# Editing a helical minibinder against a *Galerina marginata* lectin domain

The starting design is a 92-residue helical minibinder, and its target is a ricin B lectin domain-containing protein from *Galerina marginata*. All structures and outcomes here are computed predictions, and none comes from an assay.

Target sequence: MSLAPGIYLIRNRKTGFYIVPNNKTSSGDLVTTIKIGDQVPKEAKLTVSVDRTGVYTIESDSNLSVADSGKTDKNGKRYLEWQEGDYQWSIKAASTGLWNIKLVNDPKFAADNFTIGRNVILVENGDASETRWEFVSSG

Starting design: LSEYYAGFSRAELEAELEYYQYVLAQLDAQSQVLRDQIRILNKRFVAAIDDGDDAEQDKLMAQLQQLAKQLEVVQDKIIFPVRIINAVKENL

Predicted starting complex, target first:
Amino acid sequence: MSLAPGIYLIRNRKTGFYIVPNNKTSSGDLVTTIKIGDQVPKEAKLTVSVDRTGVYTIESDSNLSVADSGKTDKNGKRYLEWQEGDYQWSIKAASTGLWNIKLVNDPKFAADNFTIGRNVILVENGDASETRWEFVSSG
Amino acid sequence: LSEYYAGFSRAELEAELEYYQYVLAQLDAQSQVLRDQIRILNKRFVAAIDDGDDAEQDKLMAQLQQLAKQLEVVQDKIIFPVRIINAVKENL
């Protein structure tokens, strides 16, 4: 099963938190997650695109892409950032209704960093619930 | 909850709607203040990573964690007025 392109809310299975850019987000800013009550901010609606080879991009309403920063914090956590341009991901079904977001050529998976900072990091274990994401169609 | 409002007059429903829309607006404003504060600290956190400043990273992580908890509380508080507003609208 493959993820259809569209506009989604992207929610973490473990935390229930959503990937939401701030309305003043610029290139190089951390990709973060927040709790959303029952009122969804418009910037939480992310555009998921796929090319003919099955490779995905995830973009904000200001056309910044979710990307690997290539950088780590003092605790060795490699974090994601918003970048200009298209950053490519492998998005694969992990179980019914749940997806991994993985680097195309590396076994590193996007995970909610539920212990510090409320940001998205890359981890090597794709089986953990923090690497499982729901893509909720938003029109 | 919608059943609770079934006995309200239109004037009573409109007063409820106005009040809870005001409550929601205040919570949304609080949420936005916290999100702006988190954004500013996140930029400093990235700068601390670039500078190799471990102590600043630790300080900012603690501050960000506290703000995230405050935002979570505000987001929890939003649930009730949104549900009330929806229930009132179903009866108008």
């Amino acid at each position: 099963m493959s993820l259809a392109p569209g506009i989604y809310l992207i929610r973490n299975r473990k935390t229930g938190f959503y990937i939401v850019p701030n309305n003043k987000t610029s290139s190089g800013d951390l990709v973060t997650t927040i709790k959303i009550g029952d009122q969804v901010p418009k910037e939480a609606k992310l555009t998921v695109s796929v090319d003919r080879t099955g490779v995905y991009t995830i973009e904000s309403d200001s056309n910044l892409s979710v990307a690997d920063s290539g950088k780590t914090d003092k605790n060795g956590k490699r974090y994601l950032e918003w970048q200009e341009g298209d950053y490519q991901w492998s998005i694969k079904a992990a179980s019914t209704g749940l997806w991994n977001i993985k680097l195309v050529n590396d076994p590193k998976f996007a995970a909610d960093n539920f212990t510090i900072g409320r940001n998205v990091i890359l981890v090597e274990n794709g089986d953990a619930s923090e690497t499982r994401w729901e893509f909720v169609s938003s029109g | 909850l919608s059943e609770y409002y079934a006995g309200f007059s239109r004037a009573e429903l409109e007063a409820e709607l106005e009040y809870y829309q005001y409550v929601l607006a205040q919570l949304d404003a609080q949420s936005q203040v916290l999100r702006d504060q988190i954004r500013i600290l996140n930029k400093r956190f990235v700068a601390a990573i670039d500078d190799g400043d471990d102590a600043e990273q630790d300080k900012l992580m603690a501050q960000l964690q506290q703000l995230a908890k405050q935002l979570e509380v505000v987001q929890d508080k939003i649930i009730f007025p949104v549900r009330i507003i929806n229930a009132v609208k179903e009866n108008l």

The binder lays two helices across a surface made mostly of loops. Helix 2 runs from the target's N22 and I34, past D29 and L30, to K71 and Y79. Helix 3 returns from the target's K74, past I116 and R118, to K35 and D38. Each variant is made from the incumbent, the best design so far, and compared with it.

## Variant 1

R35L, K43R and E72D, written R35→L + K43→R + E72→D, give higher predicted affinity, and this becomes the incumbent. On helix 2, L35 gives up arginine's hydrogen bonds and its salt bridge to target E43, but packs against target N22 and I34. R43 keeps the lysine's bonds to target S26 and D29. On helix 3, the shorter D72 leaves target F17 to pair with R118. Any of these edits could account for the gain.

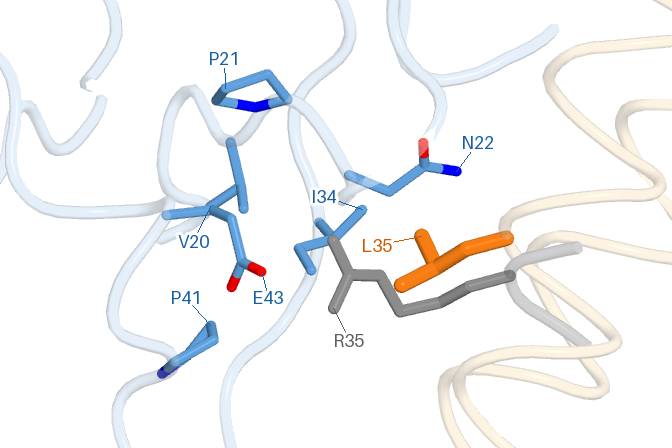
R35→L beside target N22, I34 and E43, with the old side chain gray, the new one orange and target residues blue. These views use one predicted model apiece and draw its polar contacts as dashes; the text counts only contacts that most of the models share.

## Variant 2

With N42→R + Q65→F + L71→W, predicted binding is much weaker. R42 trades a hydrogen bond to target N119 for bonds to T32 and the G117 backbone. On helix 3, F65 cannot make glutamine's bond to the target's T115 backbone, and W71 only grazes target I34. Both aromatics seem to add bulk without finding a seat.

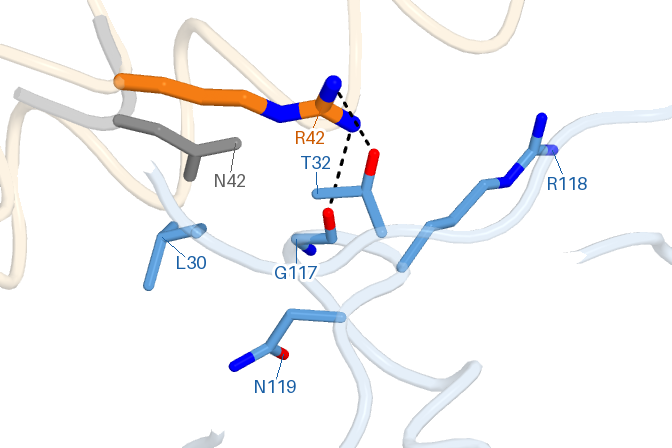
N42→R among target L30, T32, G117 and N119.

## Variant 3

D28→S + I49→V + D72→S ranks lower. The smaller V49 still meets target D73 and picks up Y79, but lets go of K71 and T72. Uncharged S72 loses the salt bridge to target R118, while position 28 stays marginal. Lost reach and lost charge are both plausible causes.

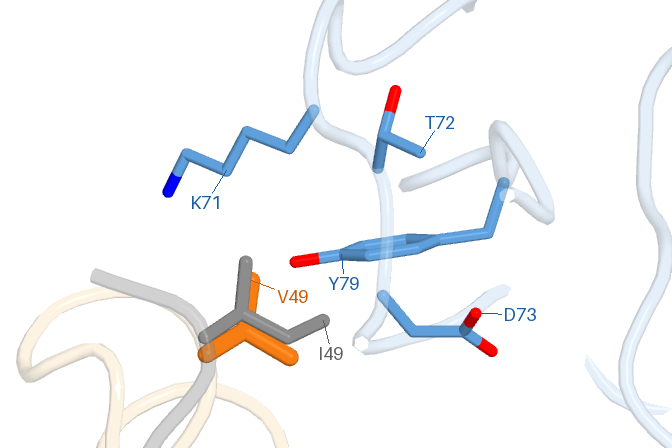
I49→V near target K71, T72, D73 and Y79.

## Variant 4

Predicted affinity is lower for D28→H + L35→W + F45→I. H28 gains a hydrogen bond to target Q39, and W35 spreads onto target V20, P21 and P41. I45, however, loses the ring's packing against target D73 and Y79, and nearby V46 and I49 slip off target K71. The losses at this end of helix 2 may outweigh the gains.

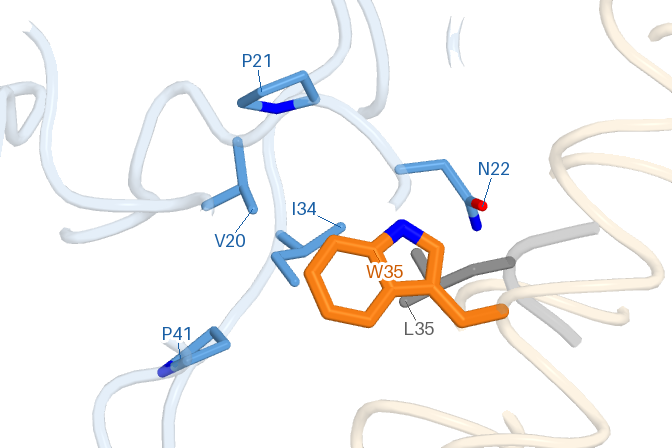
L35→W with target V20, P21, N22, I34 and P41.

## Variant 5

R43→H + I78→Y + V82→R ranks far lower. Histidine, shorter and mostly neutral, keeps neither of arginine's links to target S26 and D29, which is the likeliest cause. Late in helix 3, Y78 only brushes target Q39, and R82 moves onto it from D38.

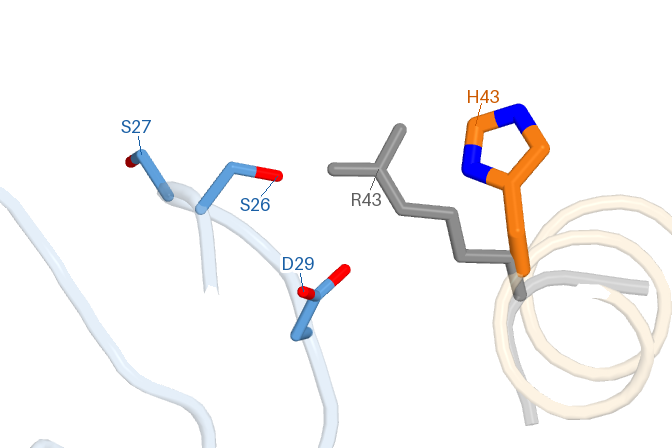
R43→H opposite target S26, S27 and D29.

## Variant 6

For D28→Q + R43→N + D50→Q, predicted binding is far weaker. The binder has no reliable placement, so its contacts cannot be read. The edits remove the charges that paired binder R43 with target D29 and binder D50 with target K71, which may leave helix 2 poorly anchored.

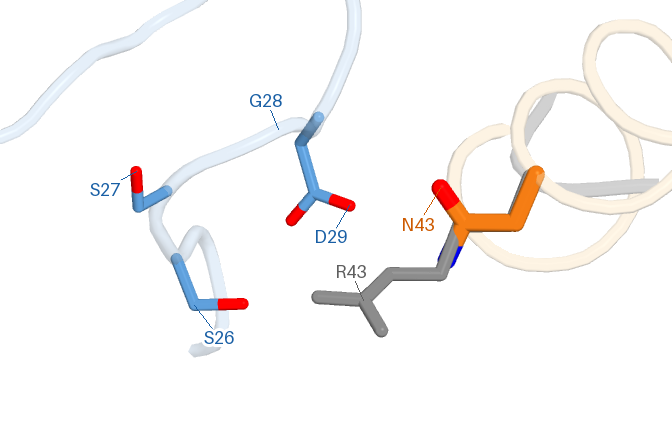
R43→N laid onto the incumbent's pose, near target S26, S27, G28 and D29.

## Variant 7

M61→D + Q65→E ranks higher and takes over as incumbent. Both helix 3 residues still lie against target I116, though D61 drops methionine's contact with target D73 and E65 loses the backbone bond to T115. Elsewhere, binder R39 gains a salt bridge to target D29. The local contacts do not explain the gain, but acids may suit a stretch flanked by the target's K74 and R118.

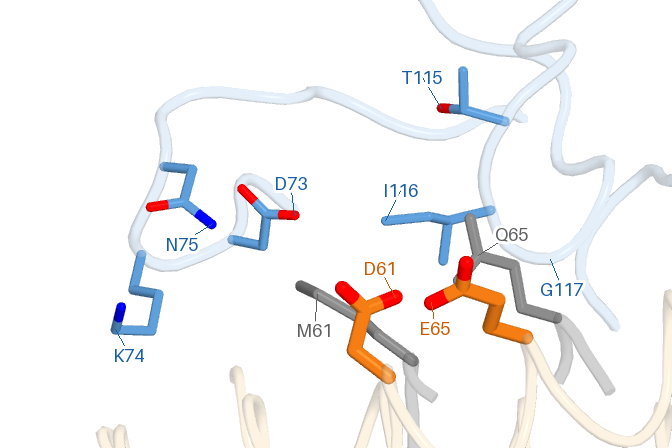
M61→D + Q65→E near target D73, K74, T115 and I116.

## Variant 8

R39→M + D54→S + L71→R leaves predicted affinity about the same, so the incumbent stays. M39 loses the salt bridge to target D29 but packs on N22 and K24, and S54 still touches target K74. R71 settles against target I34, and binder D61 pairs with target R118. Gains and losses may cancel.

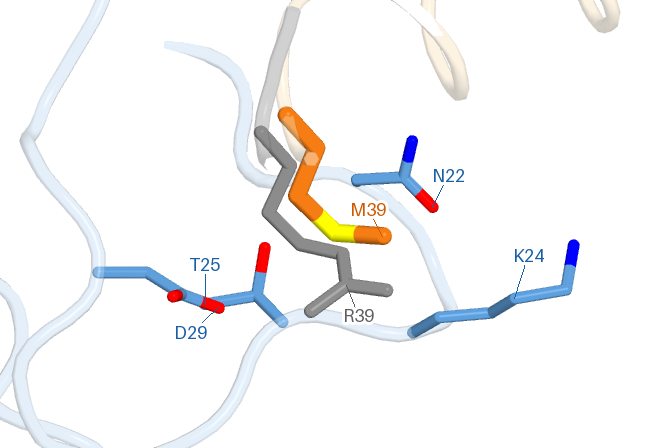
R39→M beside target N22, K24 and D29.

## Variant 9

Predicted binding is weaker with R43→K + D54→E + D76→I. K43 holds target D29 but loses arginine's contacts with S26, S27 and G28, perhaps because an amine cannot spread hydrogen bonds as widely as a guanidinium. E54 stays on target K74, while I76 forfeits the salt bridge to target K35, another possible cost.

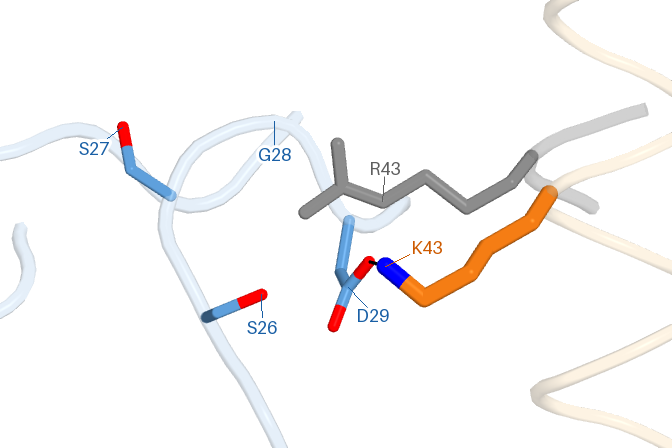
R43→K beside target S26, S27, G28 and D29.

## Variant 10

F45→D + D54→S + I79→V ranks far lower, with no dependable pose. S54 was tolerated in variant 8, and I79 hardly met the target. Suspicion therefore falls on D45, which replaces a ring packed on target D73 and Y79 with a charge that D73 would repel.

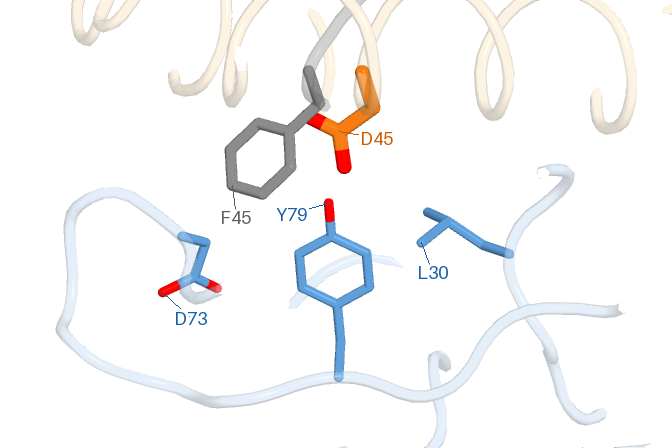
F45→D laid onto the incumbent's pose, near target L30, D73 and Y79.

## Variant 11

The ranking is essentially unchanged by D28→Q + F80→R + V88→I, and the edits are not kept. The longer Q28 reaches target Q39 with a hydrogen bond, while positions 80 and 88 remain off the interface. Target R118 switches partners from binder D72 to D61, apparently an even trade.

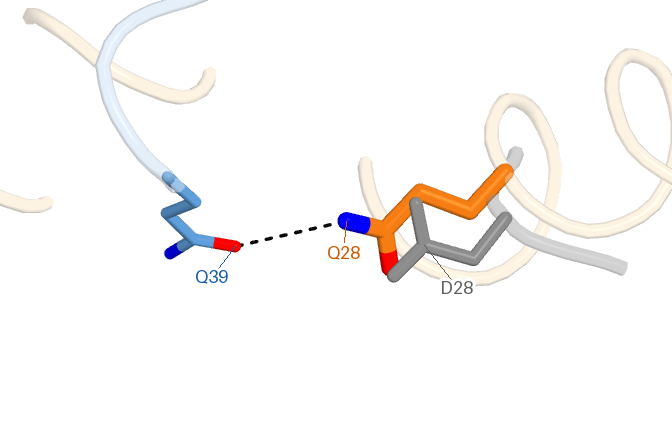
D28→Q next to target Q39.

## Variant 12

D28→Q + K69→Q also ranks level with the incumbent, which remains. The bond to target Q39 and the R118 switch both recur, and position 69 makes no lasting contact before or after. That hydrogen bond seems reproducible but worth little alone.

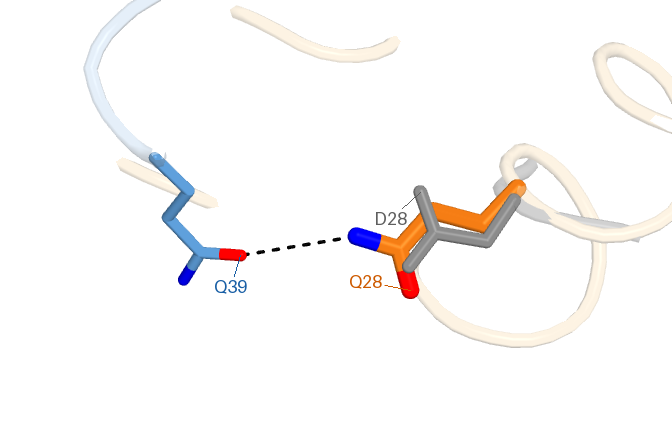
D28→Q and the target's Q39.

## Variant 13

With R43→K + E65→Q, predicted affinity is lower. Lysine again keeps only the salt bridge to target D29, and neutral Q65 loosens from target I116. Each edit reverses an earlier one, and either could be responsible.

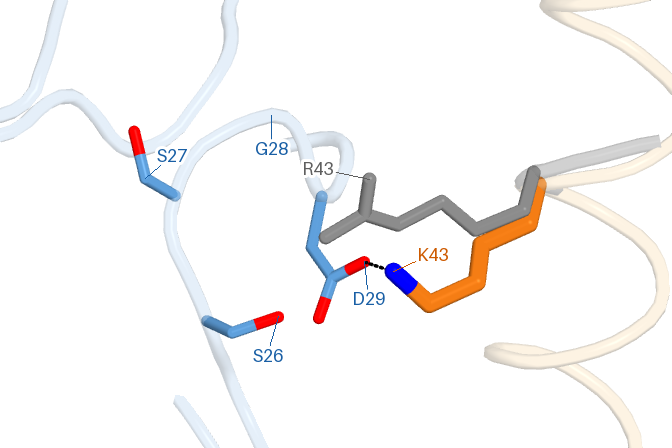
R43→K facing target S26, S27, G28 and D29.

## Variant 14

Q32→R + R43→K + F45→W makes predicted binding much weaker. R32 gains a salt bridge to target E43, and W45 adds target L30 to its packing. K43 keeps target S26 this time but loses S27 and G28. Binder R39 leaves target D29 and ends up close to the like-charged K24. That rearrangement may contribute, though the size of the drop is not clearly explained.

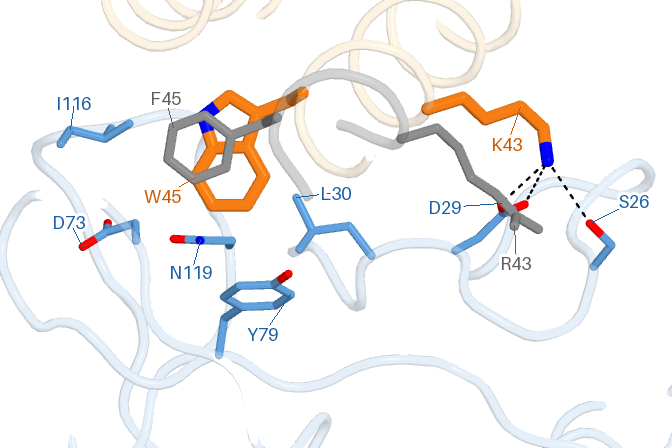
R43→K + F45→W with target S26, D29, L30, D73 and Y79.

## Variant 15

S9→T + R43→K + D61→E ranks lower. Position 9 lies in a loop away from the target. K43 is again reduced to its bridge with target D29, and the longer E61 brings its charge near the target's acidic D73. Every variant restoring lysine at 43 has ranked lower, though always alongside other edits.

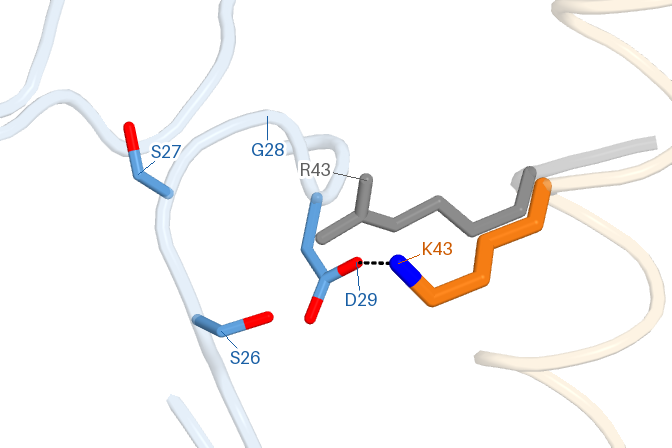
R43→K near target S26, S27, G28 and D29.

## Variant 16

Predicted affinity is lower after D36→H + D72→Q. H36 loses the salt bridge to target K24, and Q72 exchanges its bridge to target R118 for packing on I116. Binder R39 and R43 also lose part of their hold on the target's S27–D29 loop. Since the R118 pairing shifted harmlessly in variants 11 and 12, position 36 or the overall loss of negative charge may matter more.

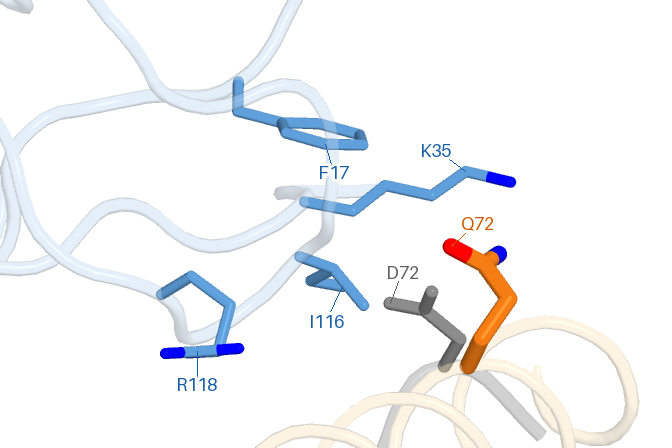
D72→Q among target F17, K35, I116 and R118.

## Variant 17

Y20→H + D28→Q + P81→V gives stronger predicted binding and becomes the incumbent. Q28 bonds to target Q39 and binder D61 takes target R118, but both happened earlier without benefit. Neither H20 nor V81 makes steady contact with the target. Removing a proline may let helix 3 sit better, which would fit the new contacts of binder L64 with target R118 and of E65 with target T115. That remains an inference.

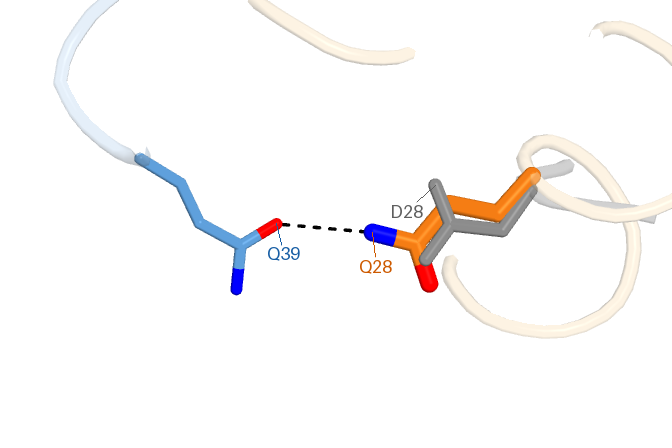
D28→Q alongside target Q39.

## Variant 18

L24→A + D76→R + I79→V ranks lower. R76 turns a salt bridge with target K35 into a meeting of like charges, the most obvious liability. V79 keeps target K35 but loses G37, and A24 gives up a faint touch on target Q39. The hydrogen bonds from binder Q28 and E65 also disappear.

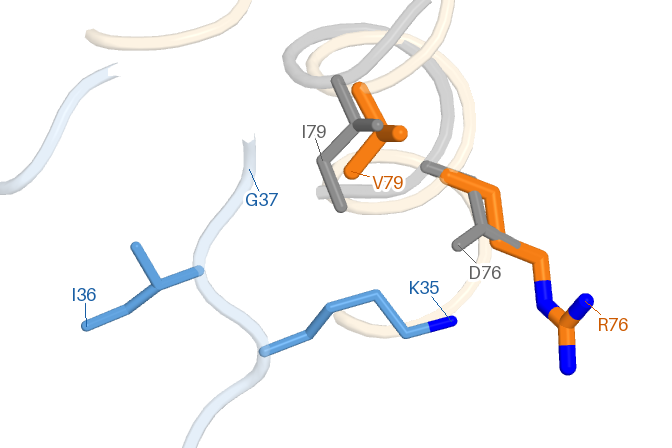
D76→R + I79→V near target K35, I36 and G37.

## The final design

Variant 17 is the best design, ranking far higher than the start with a confidently predicted interface. It carries Y20→H + D28→Q + R35→L + K43→R + M61→D + Q65→E + E72→D + P81→V.

Final sequence: LSEYYAGFSRAELEAELEYHQYVLAQLQAQSQVLLDQIRILNRRFVAAIDDGDDAEQDKLDAQLEQLAKQLDVVQDKIIFVVRIINAVKENL

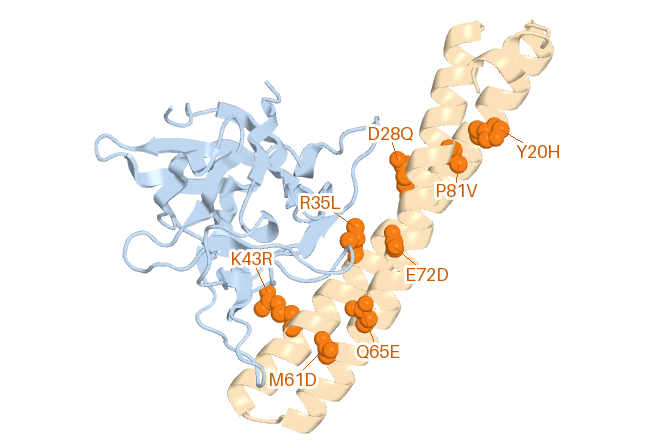
The final complex, with the target pale blue, the binder pale orange and side chains that differ from the start as orange spheres.

## What this target wants

The predictions favor matched charges around a compact packing patch, although no edit was tested alone. On helix 2, they favor arginine at 43 to engage the target's S26–D29 loop, with the more replaceable R39 beside it. Binder F45, V46 and I49 supply the packing against target L30, K71–D73 and Y79, with phenylalanine at 45 and isoleucine at 49 preferred over the alternatives tried.

The target's basic residues call for acids: binder D36 for K24, D50 for K71, D58 for K74, D61 and E65 for R118, and D72 and D76 for K35. On helix 3, binder Q57 and Q75 add hydrogen bonds to the target's backbone.

The predictions argue against shortening or neutralizing position 43, placing an acid close to target D73 or a base against target K35, and stripping the acids that face the target's lysines. Larger aromatics at 35, 45, 65 and 71 appear only in lower-ranking variants, even where they add contacts.